The site on this UvrD-like helicase C-terminal domain-containing protein from Sutterella posed a mixed chemical problem. Its strands and loops set hydrophobic and aromatic side chains among charged ones, and a binder covering them had to make up for the water it displaced from polar groups. All structures and outcomes here were computed, and none was confirmed by experiment.

The target sequence: MEEEPYLREVFVGITRAKTRLRIHHGPGAFLPHAQLAGLAFVECSDETRLWPPAEVLQMSLGHDGLFLDYFISRQRLIEKLHSGQKLIPRDFELFCRTEGGGEASVARFSKKAREDIASILAGGYVMSEASVRVMVYWRKKDSDADTLILLPDLVFRRRE

The starting 80-residue minibinder: RILRITLKDRRGNEFIVEVPLDDLPEDTYIIYLRFRLPNGPDYYISFRIVNEDFVPESAVAYDGNKPIFPDSVRAEIDDD

This is the structural model for those sequences.
Amino acid sequence: MEEEPYLREVFVGITRAKTRLRIHHGPGAFLPHAQLAGLAFVECSDETRLWPPAEVLQMSLGHDGLFLDYFISRQRLIEKLHSGQKLIPRDFELFCRTEGGGEASVARFSKKAREDIASILAGGYVMSEASVRVMVYWRKKDSDADTLILLPDLVFRRRE
Amino acid sequence: RILRITLKDRRGNEFIVEVPLDDLPEDTYIIYLRFRLPNGPDYYISFRIVNEDFVPESAVAYDGNKPIFPDSVRAEIDDD
Repeated sequence: MEEEPYLREVFVGITRAKTRLRIHHGPGAFLPHAQLAGLAFVECSDETRLWPPAEVLQMSLGHDGLFLDYFISRQRLIEKLHSGQKLIPRDFELFCRTEGGGEASVARFSKKAREDIASILAGGYVMSEASVRVMVYWRKKDSDADTLILLPDLVFRRRE
Repeated sequence: RILRITLKDRRGNEFIVEVPLDDLPEDTYIIYLRFRLPNGPDYYISFRIVNEDFVPESAVAYDGNKPIFPDSVRAEIDDD
């Protein structure tokens, strides 16, 4: 029994907060990040059922999910990335593999995103995958230079 | 609102990239997309923002030092 209404509702709320989260579970389930502003869950009490928590959550971060200034020191690494490339999530940062076989940090989550992510982790999930969704040039206010940034997609899976 | 970019390569393949406008930083003047087609080159695509419209500026890939151009690149803004 797949119920698309919950996916639409979460998507709209995350878009307003410049973060997208896709939830795959039935109606009536409470989302693990209760701090989404502006969301109200209205339940039909005569037909409401408890559903199991979602096994997979997907989160698309916008610019406010990232520490944009961190990208400034990472340009040599980021210039080699492309959309769809897998990243390694570690300690609220995203790493890429380097040509020498090592790993290097290319993105750092903002304070706002860390709070949302921490709520998901506390809900019994692990961040299992990350990837580059899109890369854009951003010009920091009062700067003469453009900075290439990445916007990631994150996947959380239920811890067993 | 969603920015949808459609690239058609010269082999007739069509590729679509969608970016919610709210995901972009404020003061974005140029959107630069870099992505790799399956078994294909990396495309570098840029758009300049003019009066809230995205105007294609360039779209090119390289095979060594040879430029490869797509058949077309379009940018559209859809409401959601």

At the outset, the binder's third strand lay along the target's Val134 to Tyr137 and reached Ser83. In the preceding loop, binder Asp23 formed a salt bridge with target Arg133, and binder Pro25 rested against target His63, Trp138 and Ile149. Each design was made from the best so far, the incumbent, and compared with it.

With D27G, I30A and Y32L, the binder likely ranked far above the starting design. Binder Asp27 and Ile30 had only grazed the target, and Tyr32 had leaned on target Tyr137 and Leu148. In a shifted pose, Gly27, Ala30 and Leu32 formed main-chain hydrogen bonds with target Arg139, Tyr137 and Met135, respectively, and binder Glu26 and Tyr29 gained backbone bonds too. Smaller side chains plausibly let the strands approach and pair, though no edit could be credited alone. All three were carried forward.

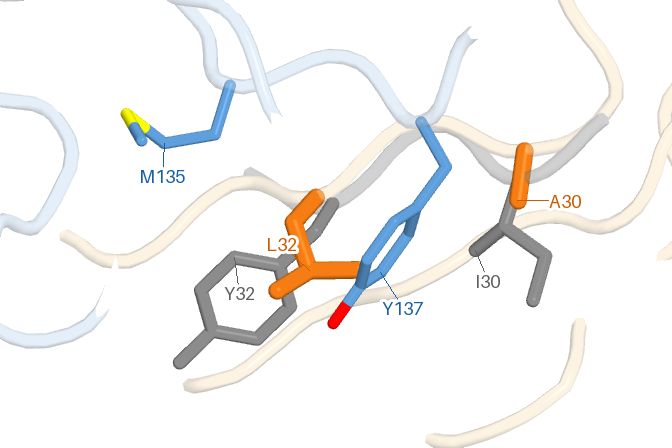
Y32L and I30A beside target Met135 and Tyr137, with the old binder laid onto the new pose, old side chains gray, new ones orange and target residues blue. In every panel, a dashed line is a polar contact in that particular model; the text counts only contacts that most of the models share.

L24Q was predicted to reduce affinity sharply. Binder Leu24, in the loop, had lightly touched target His63, Val136 and Leu151, and the glutamine variant could not be placed reliably. A polar amide probably suited this largely hydrophobic patch poorly.

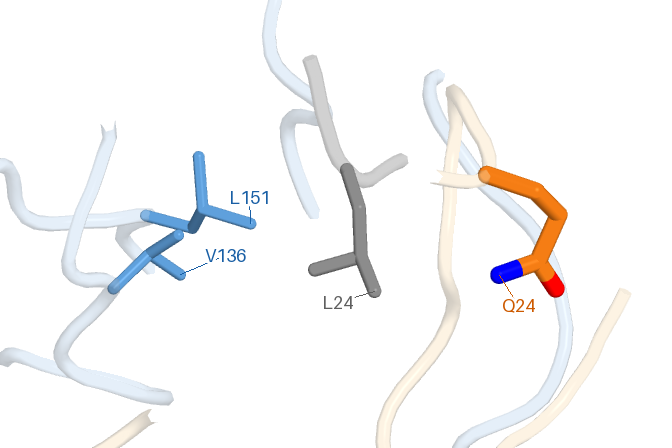
L24Q overlaid on the earlier pose, near target Val136 and Leu151.

The F15N, D22S and I31Y variant was modelled as a much weaker binder than the incumbent. Binder position 15, in the second strand, stayed clear of the target, and Ser22 brushed target His63 as the aspartate had. Tyr31 pressed against target Val136, which isoleucine had merely skimmed, but the pose moved and binder Tyr29 lost its main-chain bond to target Tyr137. The larger ring may have disturbed the pairing, or asparagine the binder's fold.

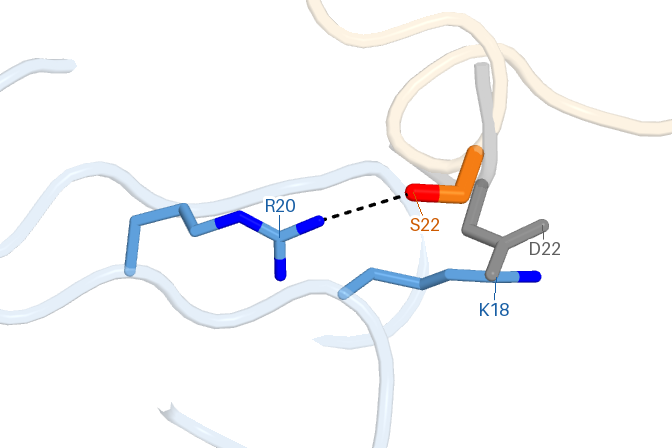
D22S with target Lys18 and Arg20.

With R10K, L33F and R36L, the binder likely fell far below the incumbent. Binder Arg10 had made no lasting contact, Leu33 had lain against target Val134, and Arg36 had just reached target Met1 and His82. No dependable pose emerged, so the cause could not be assigned.

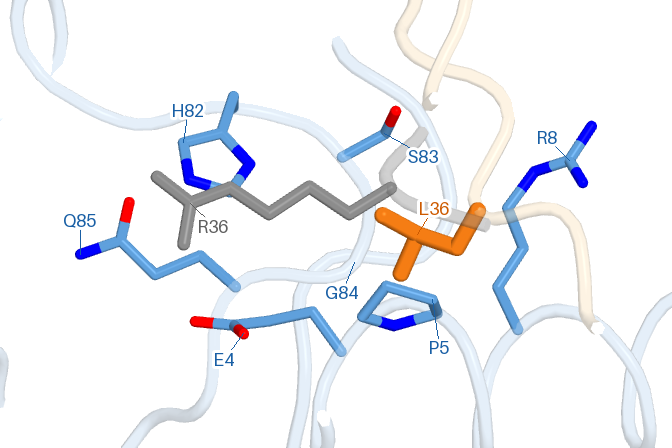
R36L overlaid on the earlier pose, with target residues including Arg8, His82 and Ser83.

R36L alone was also predicted to be strongly affinity-reducing, again leaving the pose uncertain. This edit to the binder's third strand was therefore enough to do the damage in this background, although the arginine's slight contacts did not explain why.

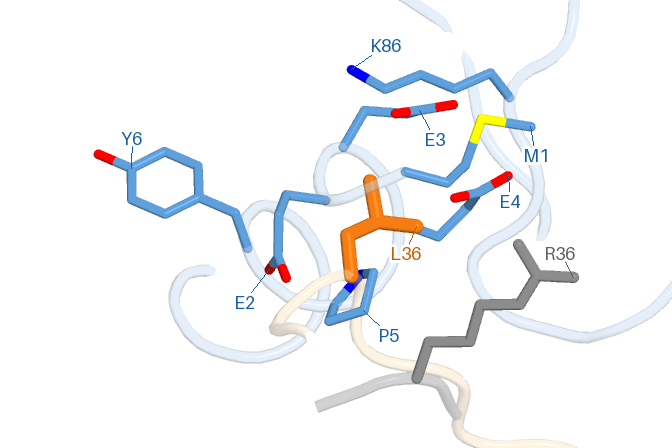
R36L overlaid on the earlier pose, near target Met1 to Tyr6 and Lys86.

The F35L variant came out as a stronger predicted binder than the incumbent. Neither phenylalanine nor leucine at this third-strand position held a contact with the target. The pose shifted, however, and the backbone bond to target Ser83 passed from binder Arg34 to Leu32. The benefit was presumably indirect, perhaps through the binder's own packing, and the edit was kept.

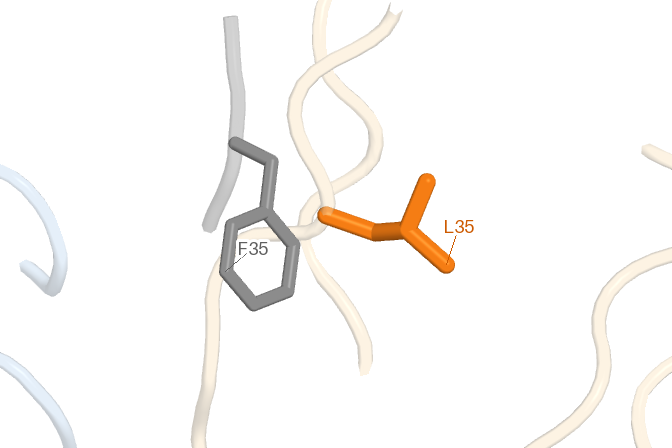
F35L with the old binder laid onto the new pose and no target residue close enough to draw.

With D23W and Y44T, the binder was expected to rank well below the incumbent. Binder Trp23 kept the main-chain bond to target His63 and spread over more surface, including target Leu61 and Leu151, but gave up the salt bridge to Arg133. In the fourth strand, Thr44 lost the tyrosine's light touch on target His82 and Ser83, and binder Leu32 and Arg34 also let go of Ser83. Added bulk apparently could not repay these losses.

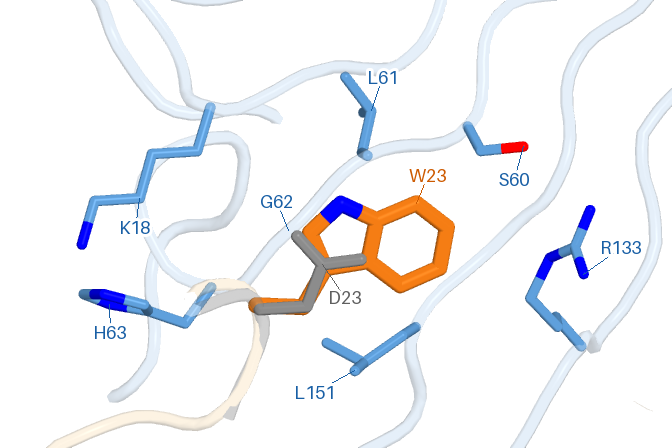
D23W among target Leu61, Gly62, His63, Arg133 and Leu151.

Together, Y29V, I31V and P56I lowered the predicted affinity. Binder Val29 retained the backbone bond and contact with target Tyr137 but lacked the tyrosine's reach to Trp138, Arg139 and Asp146. Val31 no longer brushed target Val136, and position 56, in the fifth strand, remained off the interface. Either the reduced contact or an effect on the binder's fold could have been responsible.

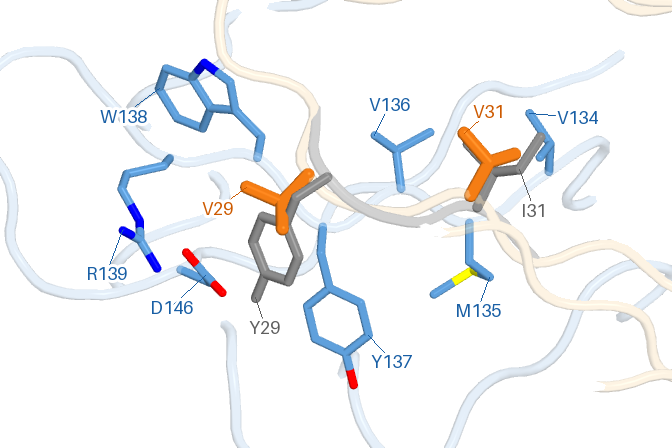
Y29V and I31V along target Val134 to Arg139, with Asp146.

The P25V, I31Q and L32V variant was computed to bind far more weakly and had no trustworthy pose. Binder Pro25 had nestled among target His63, Leu68, Trp138 and Ile149, Ile31 had skimmed Val134 to Val136, and Leu32 had covered Met135 and Tyr137. Freeing the loop, putting an amide beside hydrophobic residues and shortening the leucine were all plausible costs.

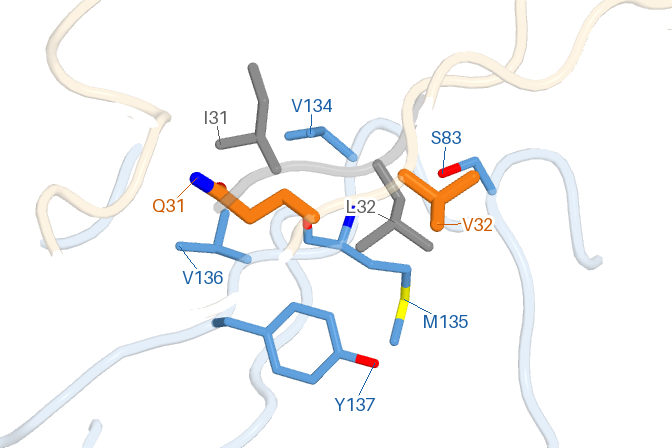
L32V and I31Q overlaid on the earlier pose, beside target Ser83 and Val134 to Tyr137.

With D23S, E26M and G27W, the binder likely ranked far beneath the incumbent, and its placement was unresolved. These loop positions had supplied the salt bridge to target Arg133 and backbone bonds to His63, Trp138 and Arg139. Serine could not supply the charge, and tryptophan may have crowded a close approach that glycine allowed.

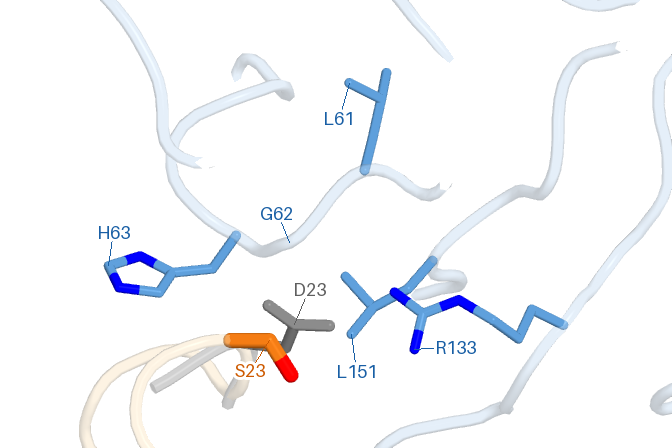
D23S overlaid on the earlier pose, near target Gly62, His63 and Arg133.

L24M with P25D brought a large predicted loss of affinity and no settled pose. Methionine preserved the nonpolar character of binder Leu24, whereas aspartate put a charge where Pro25 had met target Leu68, Trp138 and Ile149. Burying that carboxylate seemed the likelier problem, though it was not tested alone.

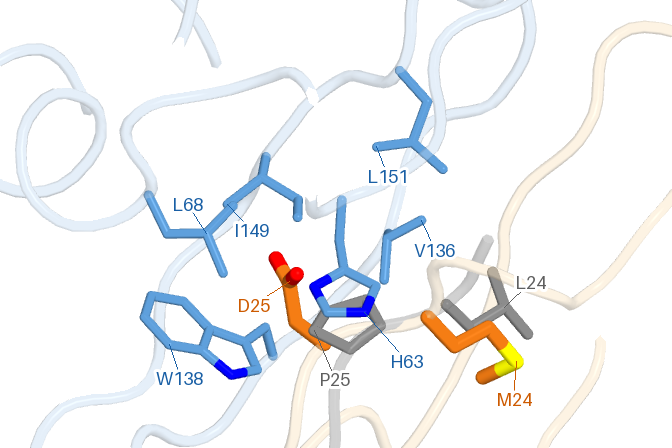
P25D and L24M overlaid on the earlier pose, among target His63, Leu68, Trp138 and Ile149.

The D22P, L24I and R34S variant was likewise a much weaker binder in the prediction, with no credible pose. By then binder Asp22 had a salt bridge to target Lys18, and Arg34 lay across target Ser83 and Gly84. Proline removed the charge and serine the reach, while isoleucine changed the shape facing target Val136 and Leu151. Any of these might have mattered.

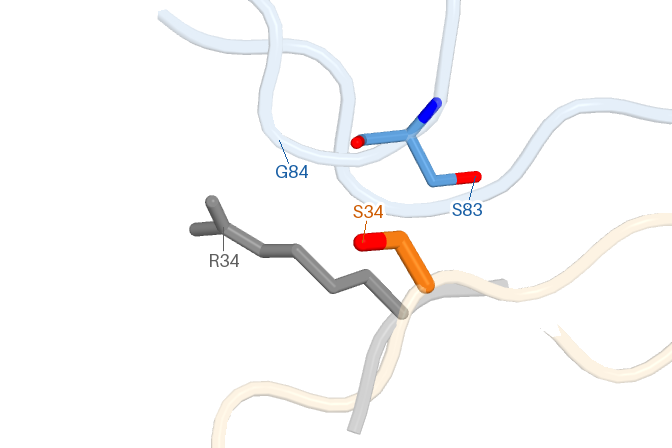
R34S overlaid on the earlier pose, next to target Ser83 and Gly84.

With F15V and I45V, the binder likely ranked above the incumbent. Neither position, in the binder's second and fourth strands, engaged the target before or after, so contacts offered no explanation. Valine favors strands and may have suited the fold. Both edits were retained.

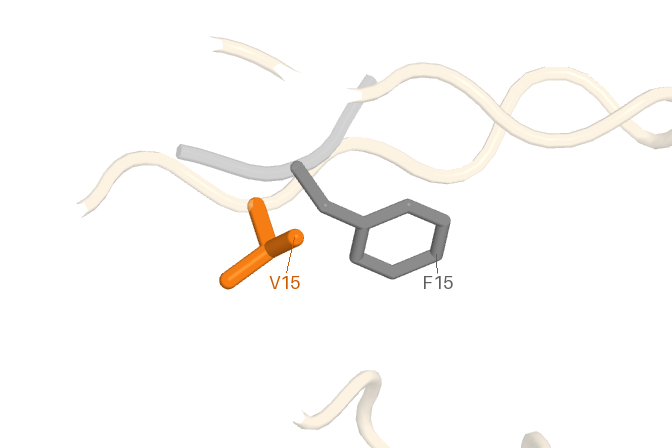
F15V, with no target residue close enough to draw.

The combination of Y29V, L33K and E57V was predicted to enhance affinity. Binder Val29 again kept its hold on target Tyr137 while shedding the tyrosine's wider contacts, including a hydrogen bond to Asp146. Lys33 lay against target Val134 as leucine had and added a hydrogen bond to the backbone of Arg133. The bond to target Ser83 returned to binder Arg34, and position 57 stayed off the interface. Lysine's nonpolar stem and polar tip offered a reasonable, unproven explanation, and the tyrosine was evidently dispensable here. All three edits went forward.

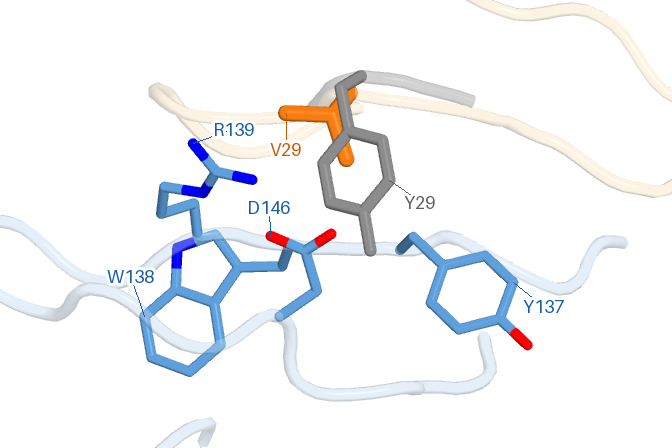
Y29V beside target Tyr137, Trp138, Arg139 and Asp146.

The R36L, D53S and N65G variant was modelled as binding far more weakly than the incumbent, without a reliable pose. None of these binder residues, in the third strand, fifth strand and a loop, had been in steady contact with the target, so the interface did not account for the loss.

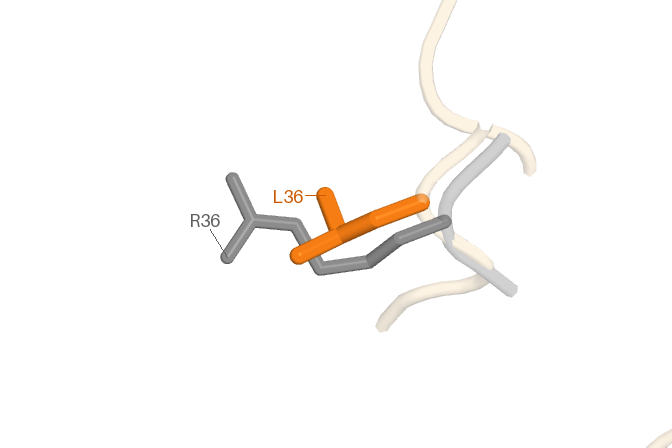
R36L overlaid on the earlier pose, with no target residue close enough to draw.

With R36L and N65G, the binder likely ranked alongside the incumbent, which stayed in place. Both positions remained away from the target. The comparison implicated D53S in the preceding loss, at least in that combination, and showed that the cost of R36L depended on the surrounding sequence.

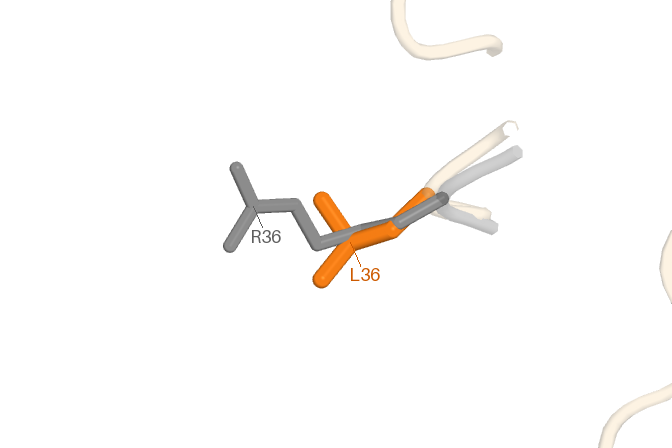
R36L, with no target residue near enough to be shown.

D42F was predicted to cut affinity steeply, and no convincing pose was found. Binder Asp42, in the fourth strand, had held no target contact. Exchanging its charge for an aromatic ring may have upset the binder itself, but the contacts gave no answer.

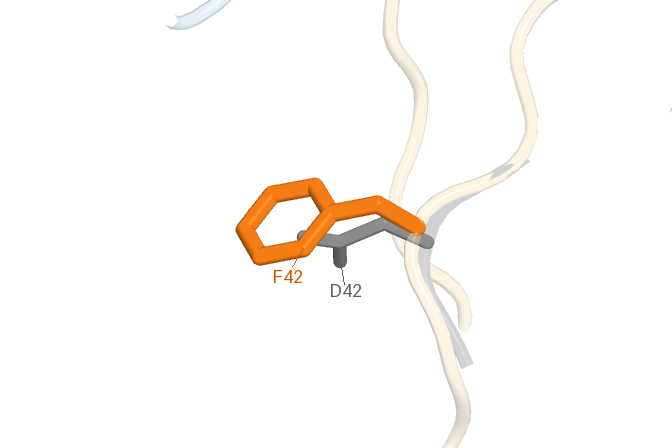
D42F overlaid on the earlier pose, with no target residue close enough to draw.

The best design overall thus carried F15V, D27G, Y29V, I30A, Y32L, L33K, F35L, I45V and E57V. It had a confidently modelled interface and was predicted to bind far better than the start.

Its sequence: RILRITLKDRRGNEVIVEVPLDDLPEGTVAILKRLRLPNGPDYYVSFRIVNEDFVPVSAVAYDGNKPIFPDSVRAEIDDD

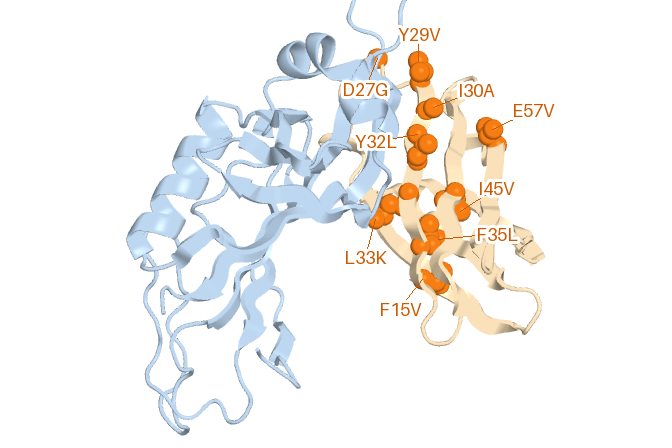
The final complex, with the target pale blue, the binder pale orange and side chains that differ from the start shown as orange spheres.

Above all, the predictions favored a binder that paired its backbone with the target's Met135 to Arg139. That went with glycine at binder position 27, alanine at 30, leucine at 32 and either valine or tyrosine at 29. In the loop, they favored an acid at 23 for target Arg133, leucine at 24, and proline at 25 against target His63, Leu68, Trp138 and Ile149. The best design also had lysine at 33 across target Val134 and arginine at 34 beside Ser83 and Gly84.

The changes to avoid were polar side chains at binder positions 24 and 25, large rings at 23, 27 and 31, and loss of the charge at 23, though most of these were tried only in combination. Away from the interface, the predictions favored smaller hydrophobic residues at 15, 35 and 45 and keeping Asp42 and Asp53, so a lack of target contact did not make a position safe to change.